The target is a DUF306 domain-containing protein from the Bacteroidota/Chlorobiota group, and the binder is a 94-residue minibinder. All structures and outcomes here come from computation, so they are plausible predictions that no measurement has verified.

Target sequence: MTFPAGRFALLALAFIVAGCSGPGASGGGVLLAGSSWSLERIVYPTGEVARGSGETVAFGADGSLSIASCNTCQGRYRMRGATLSVEEGLGCTRMACPTDAVQLEQFFATDVSVRRDGSYLIVTPEVEAGAASGAPQLILLPTQAPTASN

Starting design: SRRRRLEKKVKLLVFLFLKKPSEEVFNKLYELAKMLGLSPKEFKKLLRKKLREVLDDAGQEMSKAEVNEIVNQIMRDVFEANGDSSADPYLGPD

Modelled complex:
Amino acid sequence: MTFPAGRFALLALAFIVAGCSGPGASGGGVLLAGSSWSLERIVYPTGEVARGSGETVAFGADGSLSIASCNTCQGRYRMRGATLSVEEGLGCTRMACPTDAVQLEQFFATDVSVRRDGSYLIVTPEVEAGAASGAPQLILLPTQAPTASN
Amino acid sequence: SRRRRLEKKVKLLVFLFLKKPSEEVFNKLYELAKMLGLSPKEFKKLLRKKLREVLDDAGQEMSKAEVNEIVNQIMRDVFEANGDSSADPYLGPD
């Protein structure tokens, strides 16, 4: 039997309770339009971690979605509250991927929940019932600071 | 639709099976088979379809025999993790 998964909880969740408006906060919830993000790591429910190696996801202000991973994908997204849906599927290249490739686009095959945690964007694919357990978490950092000048 | 959403979850879990198999993945797949109202044979067919999609997304070519072996392994892991022997008669090539 595996241990209860409480130790795999995202560290930043416990530390964000303060609700402080830090740099990068845009107020009124999660604002993705016009932002670009780089994968820092994936945390699997087992506690295993896969580090990002240059994968990105960009959310166009026009509703376009671009994912660059082993393959490059284009599509459209919609937000409903904190839930992001990919509309009409992604159009992707089909290059042969190494076995250890992240394939970031695959994590968007279902709806995902999205939240901010300091500078991080946390993306969690929906799994059926009890979404808090059994889902991997994608930890992303901005590739462009949405509020930075210069 | 509800059925389409459930089938998308099957695809994600097949992908996760290939990356990091776990009892949690097996249990979620078993739940989805029941929610979809699928017999073991029907579920195996859905798994093969979703595995083909995952492999195509990764640009991986795989023979029919190799695909069937992976699908059979998924079926064994999913049903054994849930104490269900009803899939055994269907664990062969399609």

The binder's first helix lies across the target, with L12 on target T110 and P125, F15 on Q103, Q106 and F107, and L16 on P136. Binder K19 hydrogen-bonds to Q103 and the backbone of T99 and A101, while K9 and K20 form salt bridges with target E128 and E48. From the second helix, K28 and M35 reach target V127 and E128. From the third, D57 hydrogen-bonds to target N71 and Q106, and A58 to C97.

Each candidate carries mutations to the working design, the best binder so far.

## Candidate 1

Does L6M/F15W/K28Q render the binder less effective at binding the target?

Result: Yes, it is predicted to be far less effective, with no reliable bound arrangement. Binder L6 only grazes target E128, and K28 rests on V127. F15 sits against target Q103, Q106 and F107, where tryptophan may be too bulky, but the mutations cannot be judged separately.

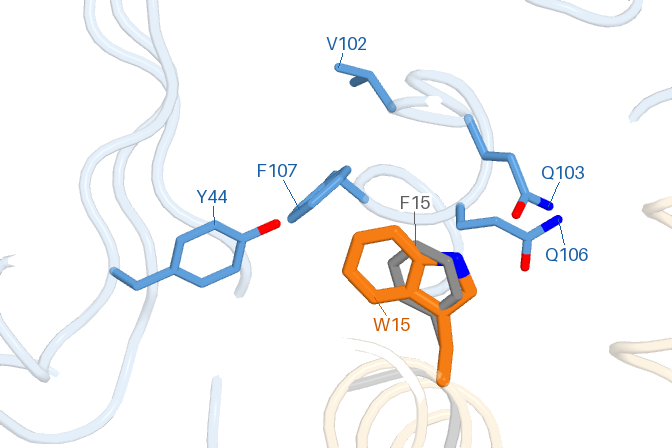
F15W overlaid on the earlier pose near target Q103, Q106 and F107, with the old side chain gray, the new one orange and target residues blue. Each close-up shows one of several predicted models, with close polar atoms joined by dashes; the discussion ignores those that don't recur across predictions.

## Candidate 2

Does the L12E variant represent an improvement in binding to the target?

Result: No, a large predicted regression, and its placement becomes uncertain. Binder L12 lies against target T110 and P125. Glutamate probably pays heavily for bringing a charge onto this largely nonpolar surface.

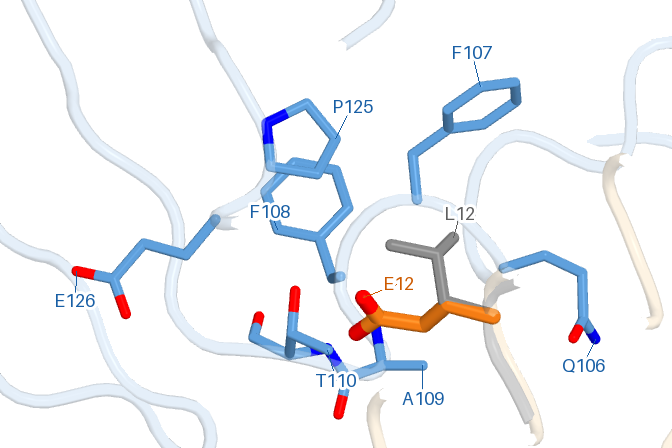
L12E overlaid on the earlier pose near target F107, T110 and P125.

## Candidate 3

After L32Y, how well does this binder bind?

Result: Far better than before, by prediction. In the second helix, L32 has no lasting target contact, whereas Y32 rests on target V127 and hydrogen-bonds to the E128 backbone. Tyrosine's longer reach and hydroxyl seem to suit a loop offering both nonpolar surface and backbone partners. Binder K9 also trades packing against E128 for a hydrogen bond to the E126 backbone. L32Y enters the working design.

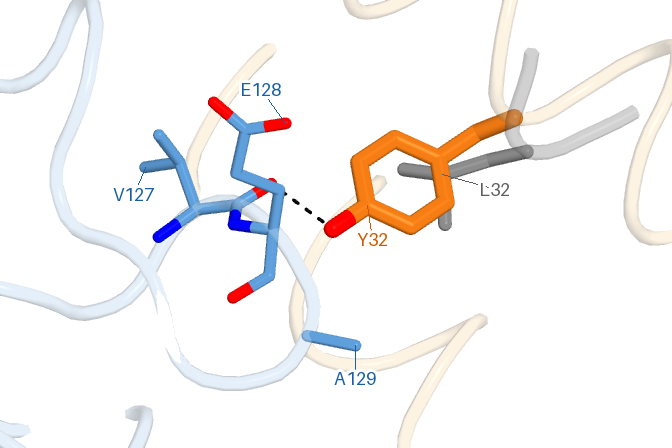
L32Y beside target V127, E128 and A129.

## Candidate 4

Would the F15I/E24D/K28E variant bind the target less well than the working design?

Result: Yes, it is expected to bind far less well, and no convincing complex emerges. Binder E24 only brushes target P45, and K28 brushes E128 and S133. Losing the F15 ring from target F107 could matter, as could placing an acid near E128; this combination cannot distinguish them.

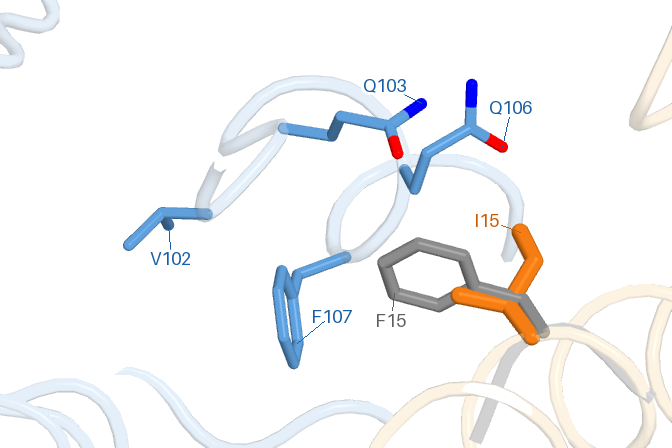
F15I overlaid on the earlier pose near target Q103, Q106 and F107.

## Candidate 5

True or false: G59I makes the binder a weaker binder of the target.

Result: True, it is modelled as far weaker, with no dependable placement. Binder G59 sits in the loop after the third helix, skimming target R94, M95 and A96. Isoleucine may crowd them or prevent a turn that glycine makes easily.

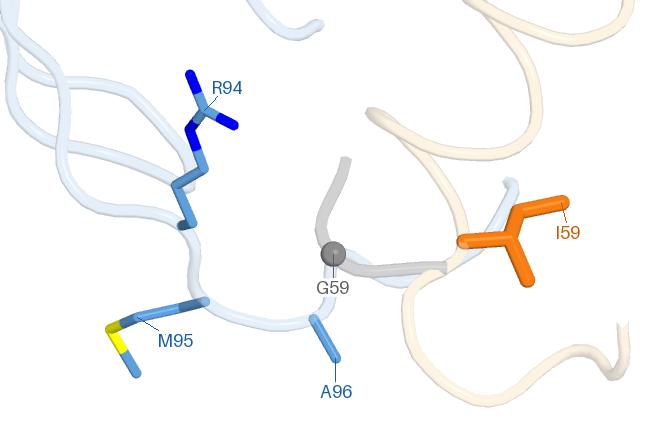
G59I overlaid on the earlier pose near target R94, M95 and A96.

## Candidate 6

What would you expect if L16G were applied to the binder and then tested against the target?

Result: Expect much weaker binding, with the complex left ill-defined. Binder L16 lies against target F107 and P136. Glycine removes that hydrophobic side chain and probably loosens the first helix too.

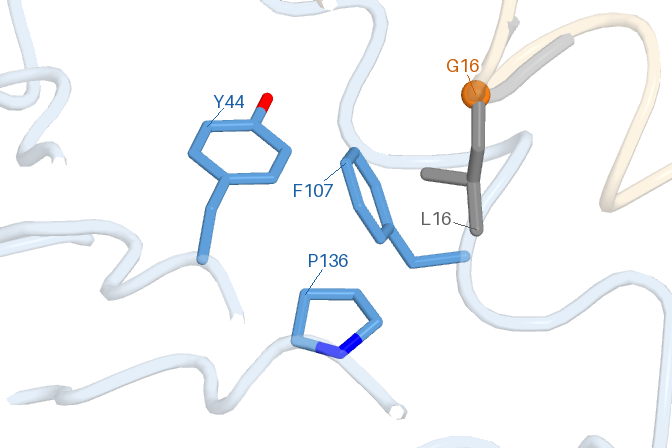
L16G overlaid on the earlier pose near target Y44, F107 and P136.

## Candidate 7

Does L13I render the binder less effective at binding the target?

Result: Yes, far less effective in the prediction. Neither residue at this first-helix position holds a target contact. Binder R5 gains a salt bridge with target E128 and K28 meets A131, but Y32 leaves V127. The cause seems indirect: branching close to the backbone may disturb how the binder's helices fit together.

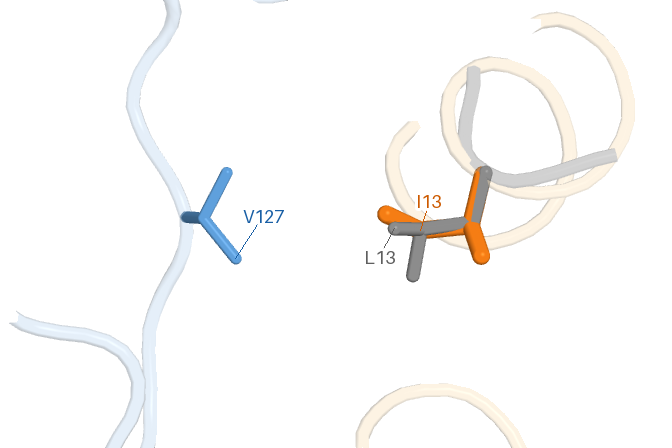
L13I with target V127.

## Candidate 8

Does the K8I/K20F/K28N variant represent an improvement in binding to the target?

Result: No, a large computed regression, without a trustworthy bound position. Binder K8 lies lightly by target A109 and T110, and K28 by E128 and S133. K20 rests on target Y44 and E48, and phenylalanine offers that acid no polar partner. The loss could come from any of the mutations.

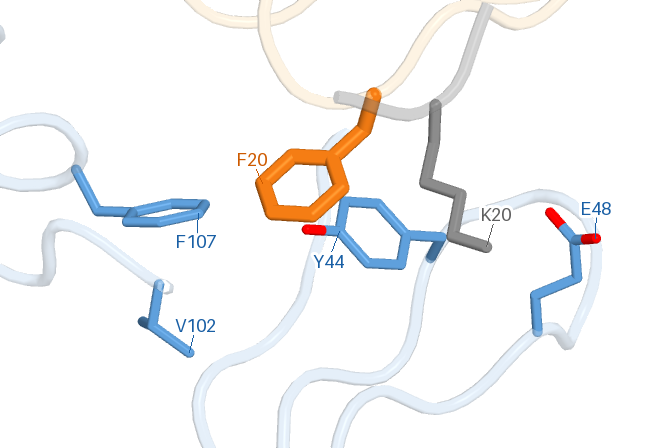
K20F overlaid on the earlier pose near target Y44 and E48.

## Candidate 9

After K20H, how well does this binder bind?

Result: Better than before, according to the prediction. In the loop after the first helix, histidine touches target Y44 and E48 just as lysine does, while binder K19 loses its hydrogen bond to target Q103. These contacts do not explain the gain, though a compact polar ring may suit a site both aromatic and acidic. The working design keeps K20H.

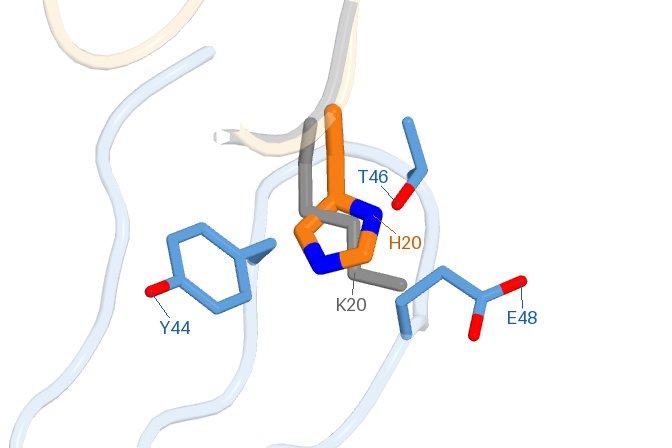
K20H beside target Y44, T46 and E48.

## Candidate 10

Would the F15N variant bind the target less well than the working design?

Result: Yes, far less well as modelled, and it finds no clear place on the target. Asparagine could in principle hydrogen-bond to target Q103 or Q106, but it apparently cannot replace the broad ring that covers them and F107.

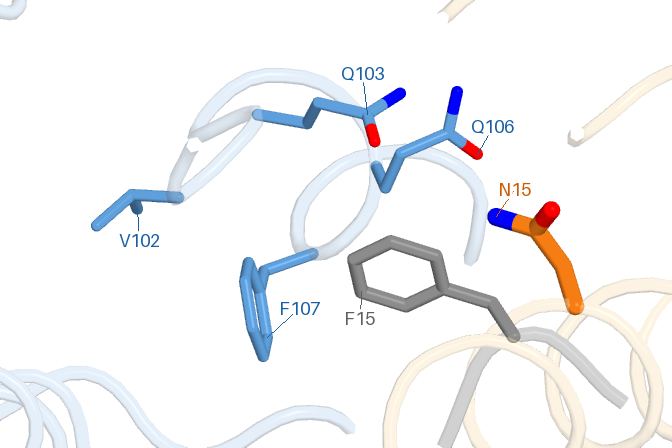
F15N overlaid on the earlier pose near target Q103, Q106 and F107.

## Candidate 11

True or false: F15E/K19R/M35E makes the binder a weaker binder of the target.

Result: True, it is predicted to be far weaker, with an uncertain complex. Binder M35 has no lasting target contact by now. K19 rests on target Y44 and bonds to the T99 and A101 backbone, where arginine may fit differently. Given F15N, a charge in place of the F15 ring is a likely but unisolated cause.

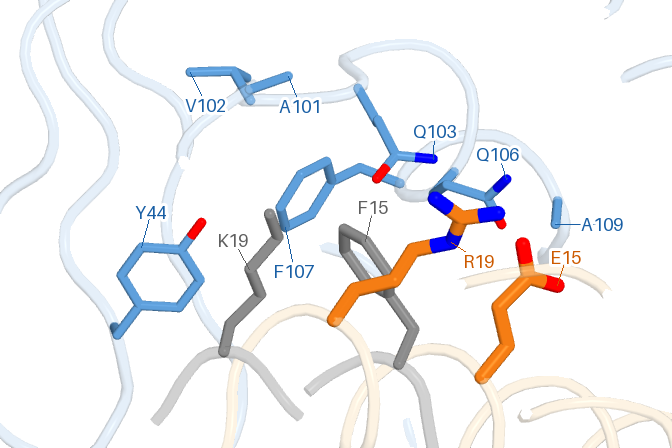
K19R and F15E overlaid on the earlier pose near target Y44, A101, Q103 and F107.

## Candidate 12

What would you expect if P21T were applied to the binder and then tested against the target?

Result: Expect far weaker binding and no well-defined complex. Binder P21 scarcely meets target T46, so direct contact explains little. Proline's rigidity may shape the loop that presents H20 and leads into the second helix.

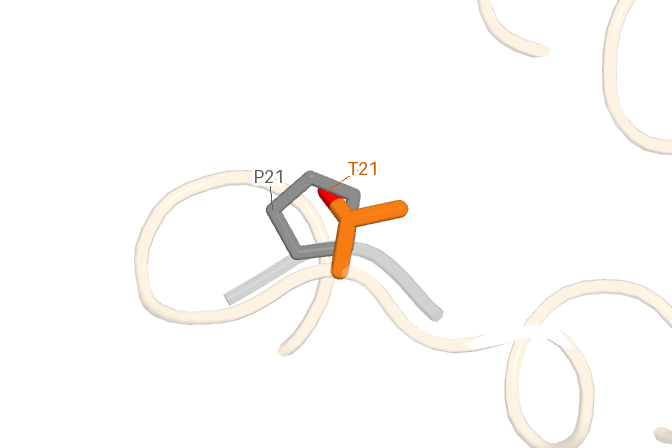
P21T, with no target residue close enough to be drawn.

## Candidate 13

Does H20M render the binder less effective at binding the target?

Result: Yes, it is computed to be far less effective. Methionine still touches target Y44 and E48, and binder K19 regains its bond to Q103, but L16 loses target Y44 and E24 loses G134. A flexible nonpolar chain may seat this region less well than histidine's polar ring.

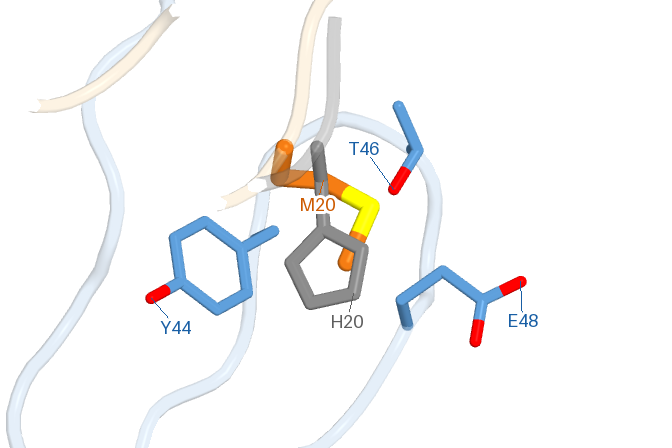
H20M beside target Y44, T46 and E48.

## Candidate 14

Does the A58M variant represent an improvement in binding to the target?

Result: No, a large predicted regression. At the end of the third helix, M58 keeps alanine's backbone bond with target C97 and adds packing against Q103. Binder H20 gains a hydrogen bond to E48, but D57 loses its backbone bond to N71. The longer side chain may push its neighbour out of place.

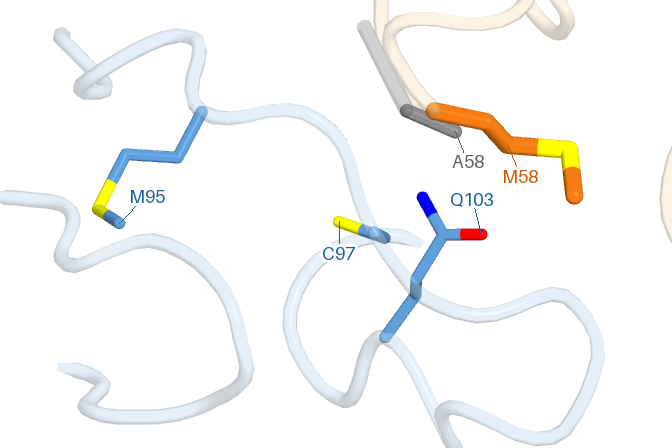
A58M beside target M95, C97 and Q103.

## Candidate 15

After A58N, how well does this binder bind?

Result: Less well than before in the prediction, though the drop is smaller than with methionine. N58 touches target C97 and Q103 and hydrogen-bonds to Q103. However, both position 58 and binder Q60 lose their bonds to the C97 backbone, suggesting that even asparagine displaces this stretch.

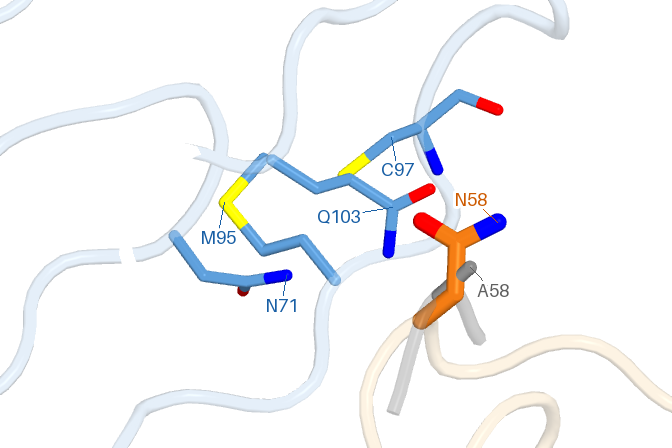
A58N beside target N71, C97 and Q103.

## Candidate 16

Would the K28L/D57E/A58S variant bind the target less well than the working design?

Result: No, it is predicted to bind better. Where binder K28 only skims the target loop, L28 settles against V127, E128, A132 and S133. E57 keeps the hydrogen bonds to target N71 and Q106, though it no longer packs against Q106. S58, apparently small enough to fit, bonds to Q103 while retaining the backbone link to C97. Binder L12 and L16 also gain contact with target F107, and E31 with A129. All three mutations are carried forward, with none separately credited.

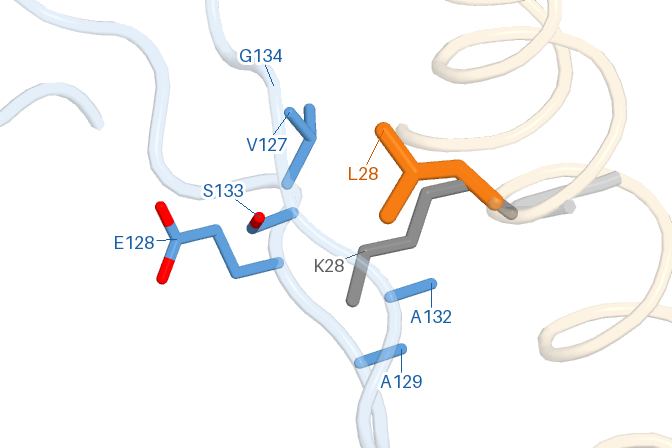
K28L beside target V127, E128, A132 and S133.

## Candidate 17

True or false: F15I makes the binder a weaker binder of the target.

Result: True, it is modelled as far weaker and cannot be placed with confidence. This time F15I stands alone. Isoleucine is hydrophobic, so the site formed by target Q103, Q106 and F107 seems to need phenylalanine's flat shape as well as its nonpolar character.

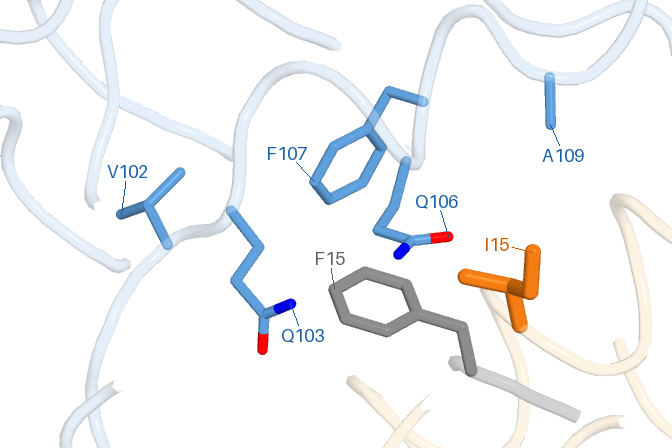
F15I overlaid on the earlier pose near target Q103, Q106 and F107.

## Candidate 18

What would you expect if L16K/D56E/Q60L were applied to the binder and then tested against the target?

Result: Expect far weaker binding, with no reliable arrangement. L16K brings a charge to a position facing target Y44, F107 and P136. D56E lengthens the acid paired with target R94, and Q60L removes the amide that can bond to the C97 backbone. Each could contribute.

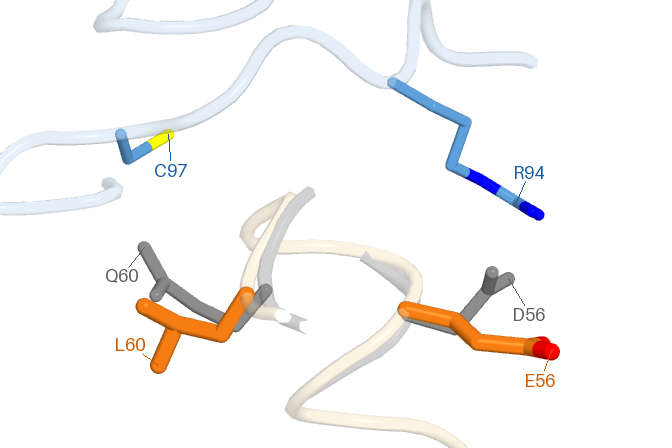
Q60L and D56E overlaid on the earlier pose near target R94 and C97.

## What this target wants

The best design is candidate 16, which carries K20H/K28L/L32Y/D57E/A58S. It is predicted to bind far better than the start, and its interface is modelled with confidence.

Final design: SRRRRLEKKVKLLVFLFLKHPSEEVFNLLYEYAKMLGLSPKEFKKLLRKKLREVLDESGQEMSKAEVNEIVNQIMRDVFEANGDSSADPYLGPD

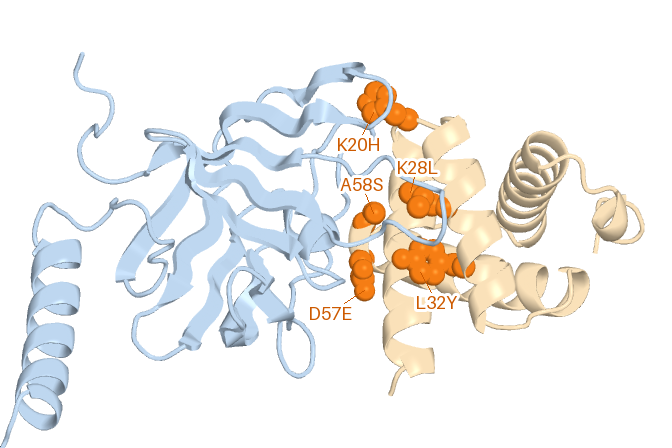
The final complex, with the target pale blue, the binder pale orange and side chains that differ from the start as orange spheres.

The predictions favor a hydrophobic face on the binder's first helix, with L12, F15 and L16 gathered around target F107. They favor phenylalanine at 15, tyrosine at 32 against the target's V127 loop, and histidine at 20 against Y44 and E48. Leucine at 28 suits the V127 loop too, although its support comes from a combined change.

Polar contacts complete the favored interface: binder K9 and K19 bond to target backbone, D56 pairs with R94, E57 bonds to N71 and Q106, and S58 and Q60 hold the C97 backbone. Position 58 appears to need a small side chain.

The predictions argue against charge at 12, glycine at 16, methionine at 20, and asparagine or isoleucine at 15. They also favor keeping L13, P21 and G59, which hardly meet the target but may preserve the binder's shape. Added contacts are a poor guide when they come at the cost of the backbone bonds to target N71 and C97.